The binder covers a mostly helical surface of Altered inheritance of mitochondria protein 41 from Umbelopsis, where charged side chains mingle with nonpolar ones. It is a 63-residue minibinder with two helices. All structures and binding changes here are computed, and none has been checked by experiment.

Target: MQSIALRSALFRRSFQIASTRLYTTEANDSLLTRLKTDQKTYMRGRTQPDLMVVKSILSDFMYLGKSGNAPSTPDAGILTVLQRSMKKRQESISQYKSAGRQDLVDQEEKELEILQRYMPTQMTDNEIKDEVHKIVQEIGAASVKDLGKVMKAWNVDSSLADRKKVSDMVKGVLSGQ

Starting binder: SFAEELLRAIEEESKELKGKYEFHKEEYGGYDPDFFRSLAKRALNRIAALVIIKLKKEEKEKK

Computed backbone of the complex, before any changes:
């Protein structure tokens, strides 16, 4: 009796630690983890403006979660923040150009470049075309009348592929042109 | 009017800064003053650009 109970306790602890860490943690590296790691690195190195940009992303992400429209996953939330931040910086660049403030344009462009490091790789034209063909085959789309059905089935975030570009490619595929 | 547009822009920037400040205070028990000075400076630069653009437009229309 004593030897069975001791064996079970030791096996359970050892098995749990090894199994859990191997199959769940390392396979799911996230954009959030990358941002937190980079924040620590830039803080130690006093690397600017990289540190302030990463802090801004993390701050906006945490604020987004509090605002009541919580994203389905942390990475979806971070992609939303990146997209909004890039758009806001593009708007600021246009505004600063009109104001004759090239120094502020340069600052925003540097920060925009840092934000782009965290964006997922944009789909190439070939990757978009391949995914469009896959969806067309899956739903049985046959003509441009089915454009709306294909676009409704398109589930790639607009940060990875421009929806106008996707729509144009769908039209081309469905028309055979 | 421009005055109403400018006050709206100031209110929007102020509201955003306050929300981030209160969130950081609640979640972290404090804030990074250099970070929030940077956010405030960015907001002020956006407001100043609106004024500069308006003044340039008024100069152009005087001709």
């Amino acid at each position: 009796m004593q030897s069975i109970a001791l064996r079970s306790a030791l096996f359970r602890r050892s098995f749990q630690i090894a199994s859990t860490r191997l199959y769940t943690t390392e396979a799911n590296d996230s954009l959030l983890t990358r941002l937190k790691t980079d924040q620590k690195t830039y803080m130690r190195g006093r690397t600017q403006p990289d540190l302030m940009v990463v802090k801004s992303i993390l701050s906006d992400f945490m604020y987004l979660g509090k605002s009541g429209n919580a994203p389905s996953t942390p990475d979806a939330g971070i992609l939303t923040v990146l997209q909004r931040s890039m758009k806001k910086r593009q708007e600021s660049i246009s505004q600063y150009k009109s104001a004759g403030r090239q120094d502020l344009v340069d600052q925003e462009e540097k920060e925009l470049e840092i934000l782009q490091r965290y964006m997922p790789t944009q789909m190439t034209d070939n990757e978009i075309k391949d995914e469009v063909h896959k969806i067309v085959q899956e739903i049985g789309a046959a003509s441009v009348k089915d454009l709306g059905k294909v676009m409704k089935a398109w589930n790639v975030d607009s940060s990875l592929a421009d929806r106008k570009k996707v729509s144009d490619m769908v039209k081309g595929v469905l028309s055979g042109q | 009017s421009f005055a109403e547009e400018l006050l709206r822009a100031i209110e929007e920037e102020s509201k955003e800064l306050k929300g981030k400040y209160e969130f950081h205070k609640e979640e972290y028990g404090g804030y990074d003053p250099d970070f929030f000075r940077s956010l405030a400076k960015r907001a002020l630069n956006r407001i100043a650009a609106l004024v500069i653009i308006k003044l340039k437009k008024e100069e152009k229309e005087k001709k």

Replacements are always in the binder. Each mutant is built on and compared with the running best, initially the starting binder.

Problem: Is Gly19Phe with Phe23Trp, Arg46Ala and Ile52Val a predicted gain of affinity?

Solution: No, predicted affinity falls sharply. On helix 1, Phe19 settles against target Met62, Tyr63 and Lys66, the former partners of Phe23, while Trp23 shifts toward target Leu58 and Ser59. On helix 2, Ala46 loses the backbone hydrogen bond to target Gln95. The added bulk may displace the binder.

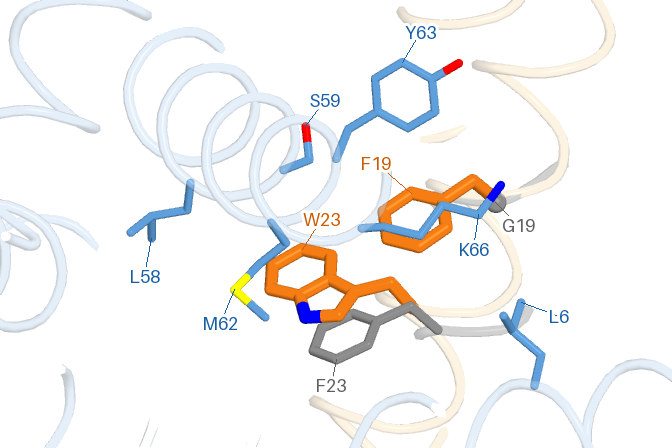
Phe23Trp and Gly19Phe near target Met62, Tyr63 and Lys66, with the old binder overlaid on the new pose, old side chains gray, new ones orange and target residues blue. These views use one predicted model apiece and draw its polar contacts as dashes; the text follows the consensus of the predictions, so the two can differ.

Problem: Is Leu50Phe with Ile52Val expected to enhance or reduce affinity?

Solution: It is expected to reduce it. On helix 2, Val52 still meets target Ala99, but Phe50 only grazes target Gln95, where leucine packed. A rigid ring may fit less well here.

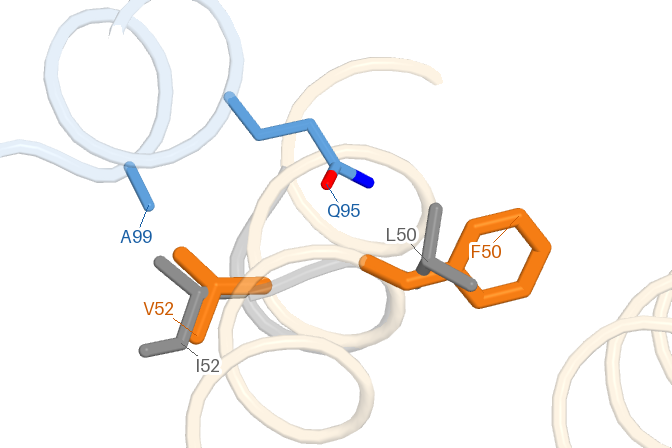
Ile52Val and Leu50Phe beside target Gln95 and Ala99.

Problem: Do Glu16Pro, Glu26Pro, Tyr28Phe and Phe35Ser improve or worsen predicted binding?

Solution: They worsen it greatly. The prolines remove salt bridges to target Lys88 and Lys66 and probably distort helix 1. On helix 2, little Ser35 gives up most of phenylalanine's packing against target Met52, Lys55, Ser56 and Ser59.

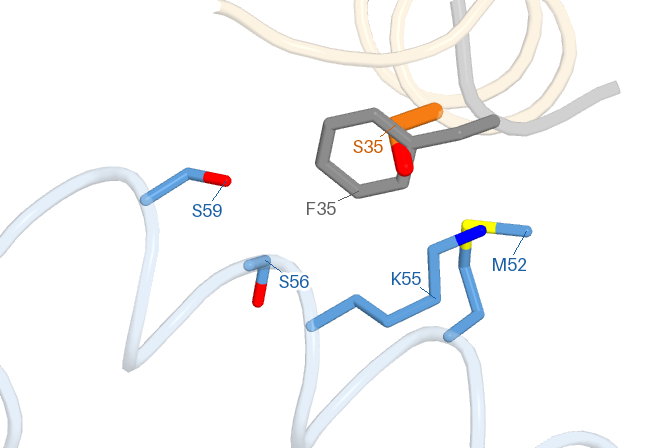
Phe35Ser beside target Met52, Lys55, Ser56 and Ser59.

Problem: Do Phe23Glu, Asp34Leu, Arg42Phe and Lys56Arg bring a predicted affinity gain?

Solution: No, modelled affinity drops. Glu23 keeps its neighbours and adds a salt bridge to target Lys66, but Phe42, on helix 2, forfeits those to target Glu108 and Glu111. Leaving that acidic pair without a positive partner is a plausible cost.

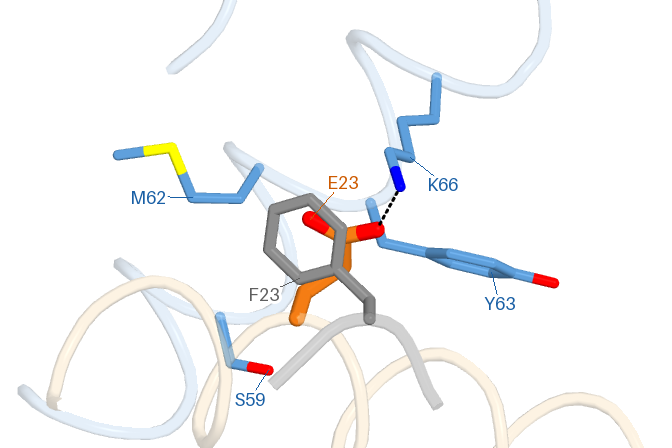
Phe23Glu beside target Met62, Tyr63 and Lys66.

Problem: Should Phe23Trp, His24Gln, Arg46Phe and Ile53Met be affinity-enhancing or affinity-reducing?

Solution: Strongly reducing, by prediction. Trp23 keeps the same partners, but Gln24 loses histidine's hydrogen bond to target Ser59. Met53 retains only target Ser98, where isoleucine also reached Gln95 and Ala99. Both helices lose contacts, so blame may be shared.

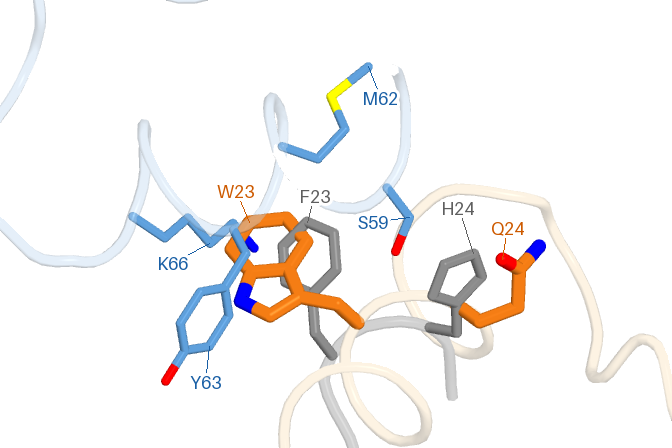
Phe23Trp and His24Gln near target Ser59, Met62 and Tyr63.

Problem: Can you tell whether Arg46His with Ile53Leu improves or worsens modelled binding?

Solution: It worsens it. The shorter His46 loses the hydrogen bond to the target's Gln95 backbone, and Leu53 no longer packs against that residue. This stretch may favor arginine's reach and isoleucine's shape.

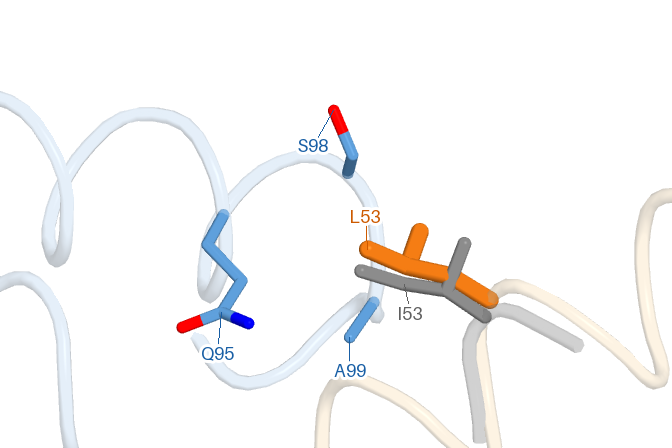
Ile53Leu beside target Gln95, Ser98 and Ala99.

Problem: Is a gain of affinity predicted for Glu16Tyr, Asp32Lys, Phe35Met and Arg46Ala?

Solution: No, a large loss is predicted. Tyr16 trades a salt bridge to target Lys88 for a hydrogen bond to target Asp60, and Met35 covers less surface. In the loop, Lys32 reverses the charge that paired with target Lys55, probably adding to the cost.

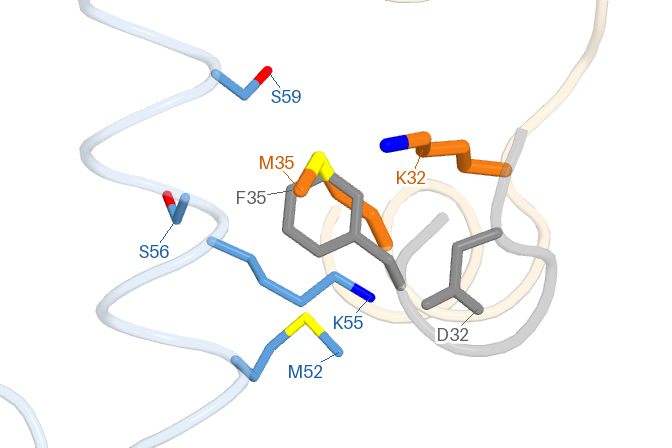
Phe35Met and Asp32Lys near target Met52, Lys55 and Ser59.

Problem: Is Ser38Tyr with Arg42Lys expected to raise or lower affinity?

Solution: It is expected to raise it, and both replacements enter the running best. On helix 2, Ser38 had no lasting contact, whereas Tyr38 lies against target Met52 and Glu111 and hydrogen-bonds to target Arg89 and Glu111. Lys42 preserves arginine's salt bridges. The new contacts point to tyrosine, though it is not tested alone.

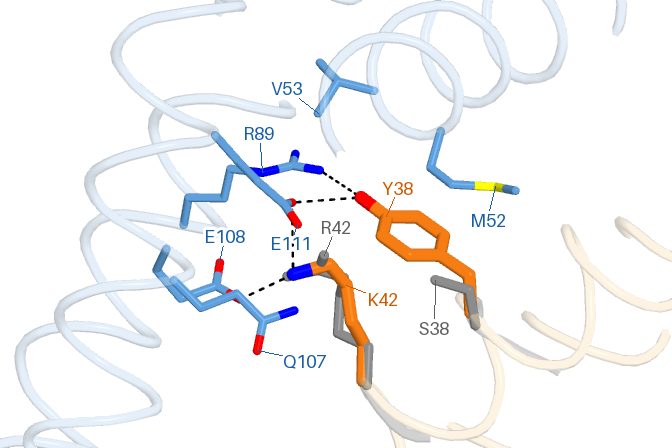
Arg42Lys and Ser38Tyr among target Met52, Arg89, Glu108 and Glu111.

Problem: Does Tyr38Phe with Lys42Leu improve or worsen predicted binding?

Solution: It worsens it considerably. Phe38 keeps the packing but, without a hydroxyl, loses both hydrogen bonds. Leu42 cannot form salt bridges to target Glu108 and Glu111. This charged patch appears to need polar partners.

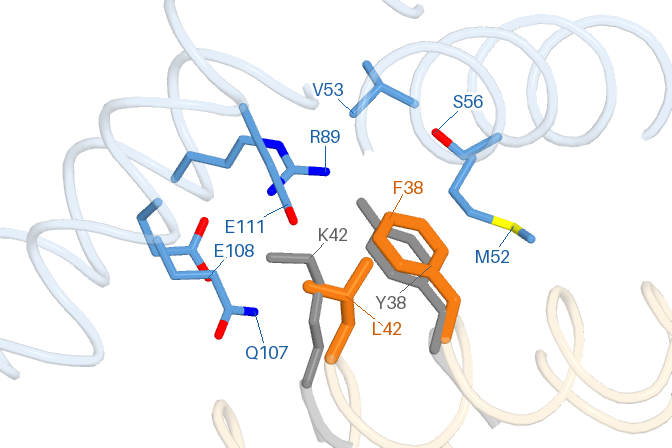
Tyr38Phe and Lys42Leu among target Met52, Arg89, Glu108 and Glu111.

Problem: Do Glu16Tyr, Lys20Asn, Tyr38Val and Asn45Val amount to a predicted affinity gain?

Solution: No, computed affinity falls steeply. Val38 reaches only target Met52, and helix 1 exchanges its salt bridges to target Lys88 and Asp60 for hydrogen bonds. Val45 packs as asparagine did, making the other replacements likelier causes.

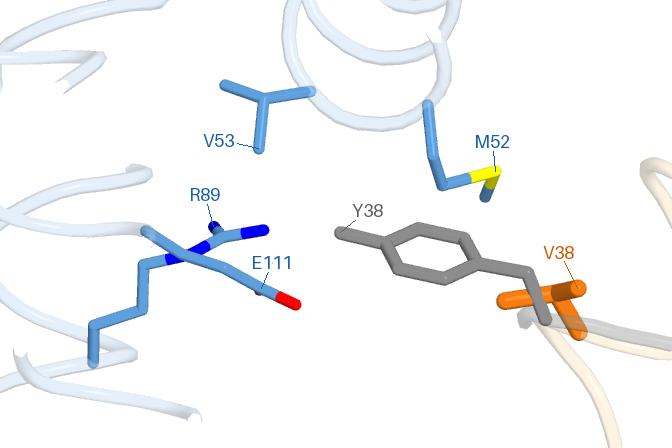
Tyr38Val beside target Met52, Arg89 and Glu111.

Problem: Is Arg46Met with Lys56Asp expected to enhance or reduce affinity?

Solution: A reduction is expected. Met46 escapes the like charge of target Lys88 and rests on target Ser92, Gln95 and Tyr96, but loses the backbone hydrogen bond. Late in helix 2, Asp56 lacks even lysine's faint contact with the target. The extra packing apparently does not compensate.

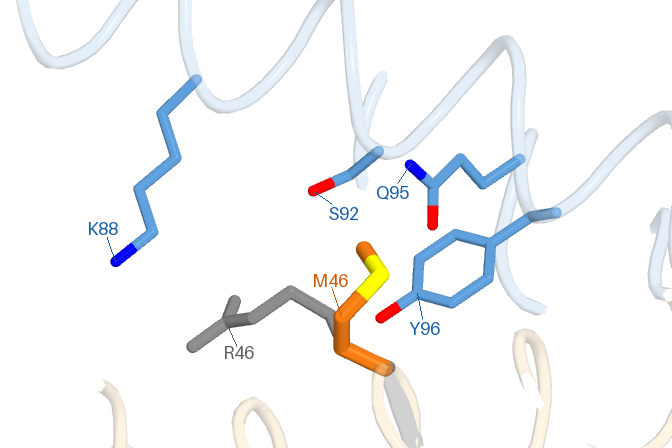
Arg46Met among target Lys88, Ser92, Gln95 and Tyr96.

Problem: Does Ile52Val with Ile53Tyr help or hurt modelled binding?

Solution: It hurts. Val52 stays on target Ala99, but Tyr53 loses all of isoleucine's packing with target Gln95, Ser98 and Ala99. The ring is probably a poor shape for this spot.

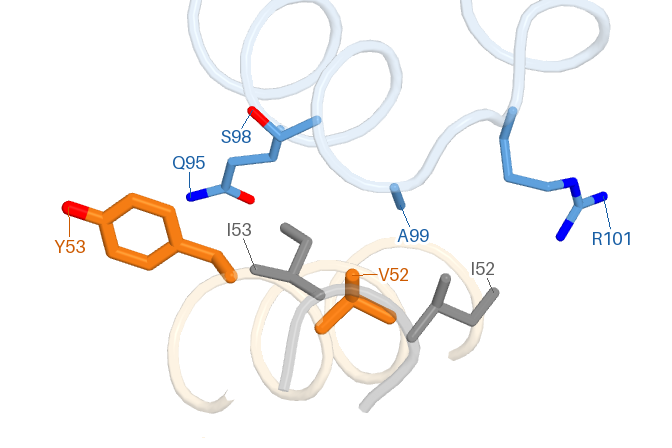
Ile53Tyr and Ile52Val near target Gln95, Ser98 and Ala99.

Problem: Is Phe35Leu with Lys63Gln a predicted gain of affinity?

Solution: Yes, predicted affinity improves, and both are carried forward. Leu35 packs only on target Lys55 and Ser56, and the binder's terminal Gln63 makes no steady contact. However, binder Lys20 gains packing on target Tyr63, and binder His24 recovers its hydrogen bond to target Ser59. Leucine may let helix 1 seat better.

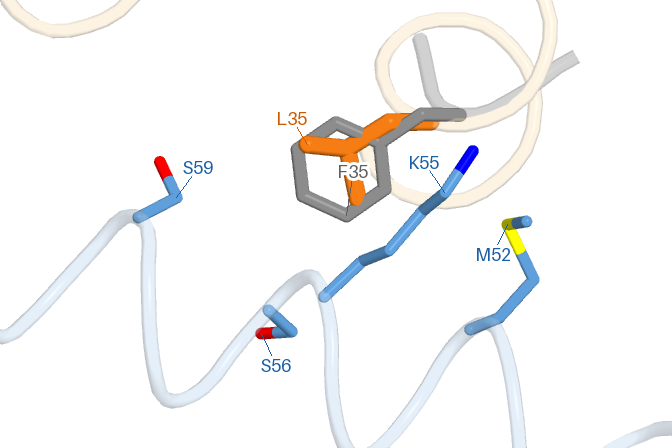
Phe35Leu beside target Met52, Lys55, Ser56 and Ser59.

Problem: Is Phe23Met with Leu55Ala expected to strengthen or weaken binding?

Solution: It is expected to do neither, so the running best stands. Flexible, nonpolar Met23 covers target Met62, Tyr63 and Lys66 as phenylalanine did, suggesting that a ring is unnecessary. Binder position 55 stays off the interface.

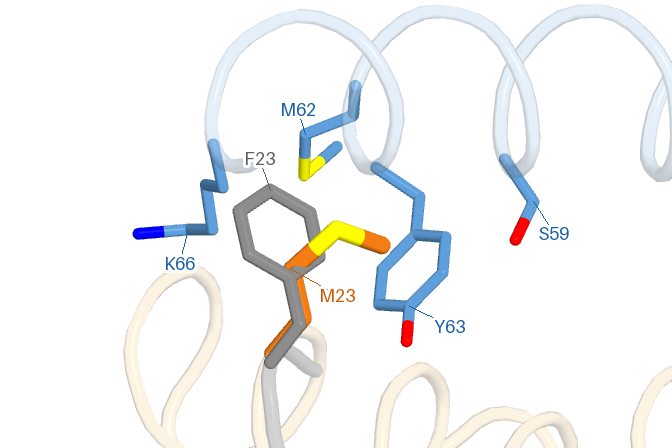
Phe23Met beside target Met62, Tyr63 and Lys66.

Problem: Can you tell whether Phe23Tyr with Leu35Arg improves or worsens predicted binding?

Solution: It worsens it. Tyr23 adds a hydrogen bond to the target's Met62 backbone. Arg35 leaves target Lys55 and Ser56 to pack on Met52 and bond with Ser59 and Asp60, while binder His24 loses its bond to that serine. The new polar contacts may not repay those they displace.

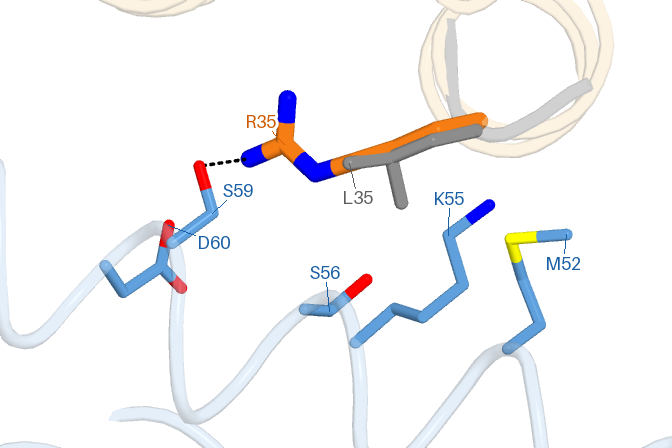
Leu35Arg among target Met52, Lys55, Ser56, Ser59 and Asp60.

Problem: Do Phe23Met, Asn45Asp, Ile47Leu and Leu50Met give a predicted affinity gain?

Solution: Yes, modelled affinity rises, and all four join the running best. Met23 keeps the same partners, Asp45 still rests on target Tyr96 and Leu104, Leu47 stays off the interface, and Met50 only brushes target Gln95. Binder Glu27 gains packing on target Met62, but that also happened in the neutral Phe23Met mutant, so the contacts do not explain the gain.

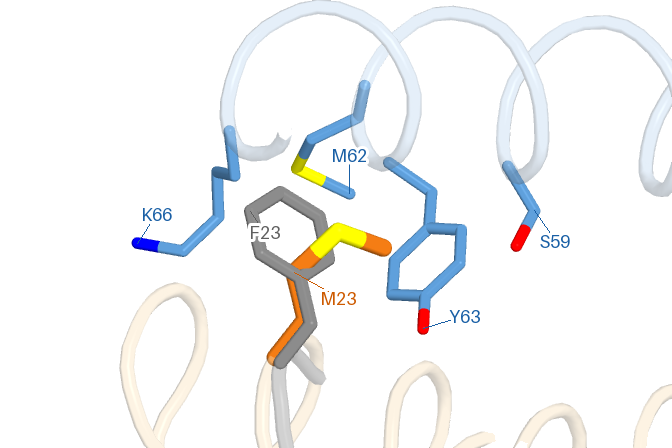
Phe23Met near target Ser59, Met62, Tyr63 and Lys66.

Problem: Is Glu27Asp with Lys56Leu expected to enhance or reduce affinity?

Solution: Neither is expected, and the running best is unchanged. On helix 1, Asp27 keeps the salt bridge to target Lys66, though binder Glu26 loses its own, and no longer packs on target Met62. Leu56 swaps a hydrogen bond to the target's Ser98 backbone for packing on Ala99. These edge contacts seem negotiable.

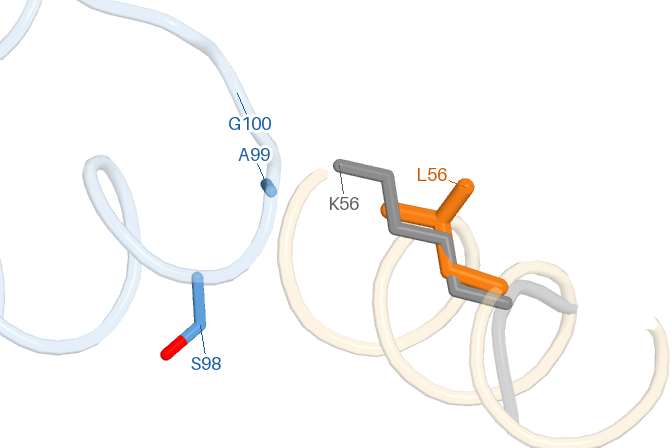
Lys56Leu beside target Ser98, Ala99 and Gly100.

Problem: Does Tyr38Ala with Arg46Leu improve or worsen computed binding?

Solution: It worsens it. Ala38 retains target Met52 but cannot reach target Arg89 or Glu111. Leu46 packs on target Ser92 and Tyr96 but lacks arginine's hydrogen bond to the Tyr96 backbone. Losing polar anchors probably outweighs the added packing.

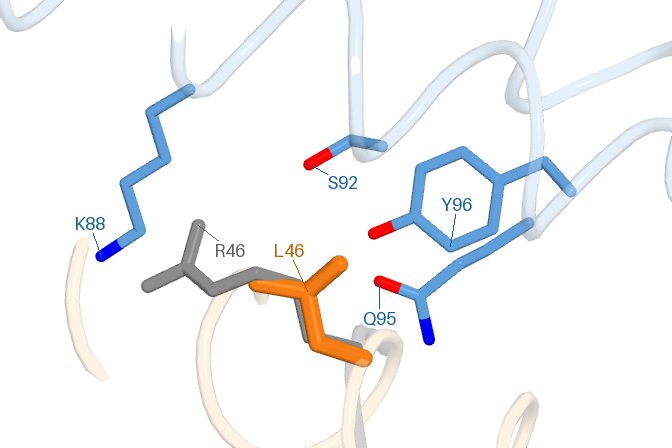
Arg46Leu among target Lys88, Ser92, Gln95 and Tyr96.

The overall best carries Phe23Met, Phe35Leu, Ser38Tyr, Arg42Lys, Asn45Asp, Ile47Leu, Leu50Met and Lys63Gln. It is predicted to bind far better than the starting binder, with a confidently modelled interface.

Final binder: SFAEELLRAIEEESKELKGKYEMHKEEYGGYDPDLFRYLAKKALDRLAAMVIIKLKKEEKEKQ

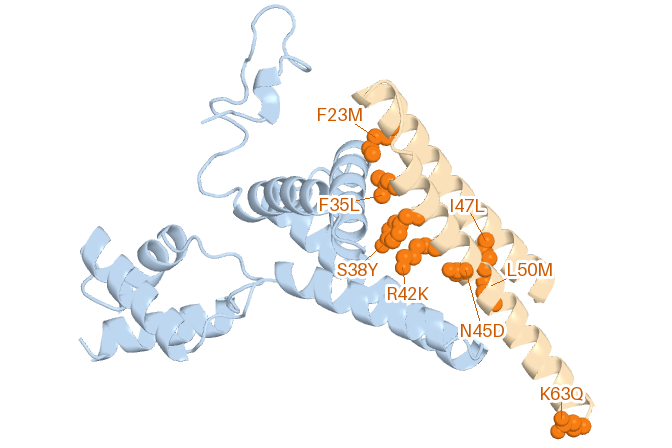
The whole final complex, with the target pale blue, the binder pale orange and side chains that differ from the start as orange spheres.

On helix 2, the predictions favor tyrosine at binder position 38, packing on target Met52 and hydrogen-bonding to Arg89 and Glu111, and a positive side chain at 42 facing target Glu108 and Glu111. They also favor leucine at 35 against target Lys55 and Ser56, arginine at 46 reaching the backbone around target Gln95 and Tyr96, and isoleucine at 53 against target Gln95, Ser98 and Ala99.

On helix 1 and the loop, they favor methionine or phenylalanine at 23 over target Met62 and Tyr63, histidine at 24 for target Ser59, and complementary charges: binder Lys20 for target Asp60, an acid near target Lys66, and binder Asp32 for target Lys55.

They disfavor prolines in helix 1, tryptophan at 23, loss of the hydroxyl at 38, and nonpolar side chains at 42 or 46. Because every mutant combines replacements, each of these preferences remains an inference.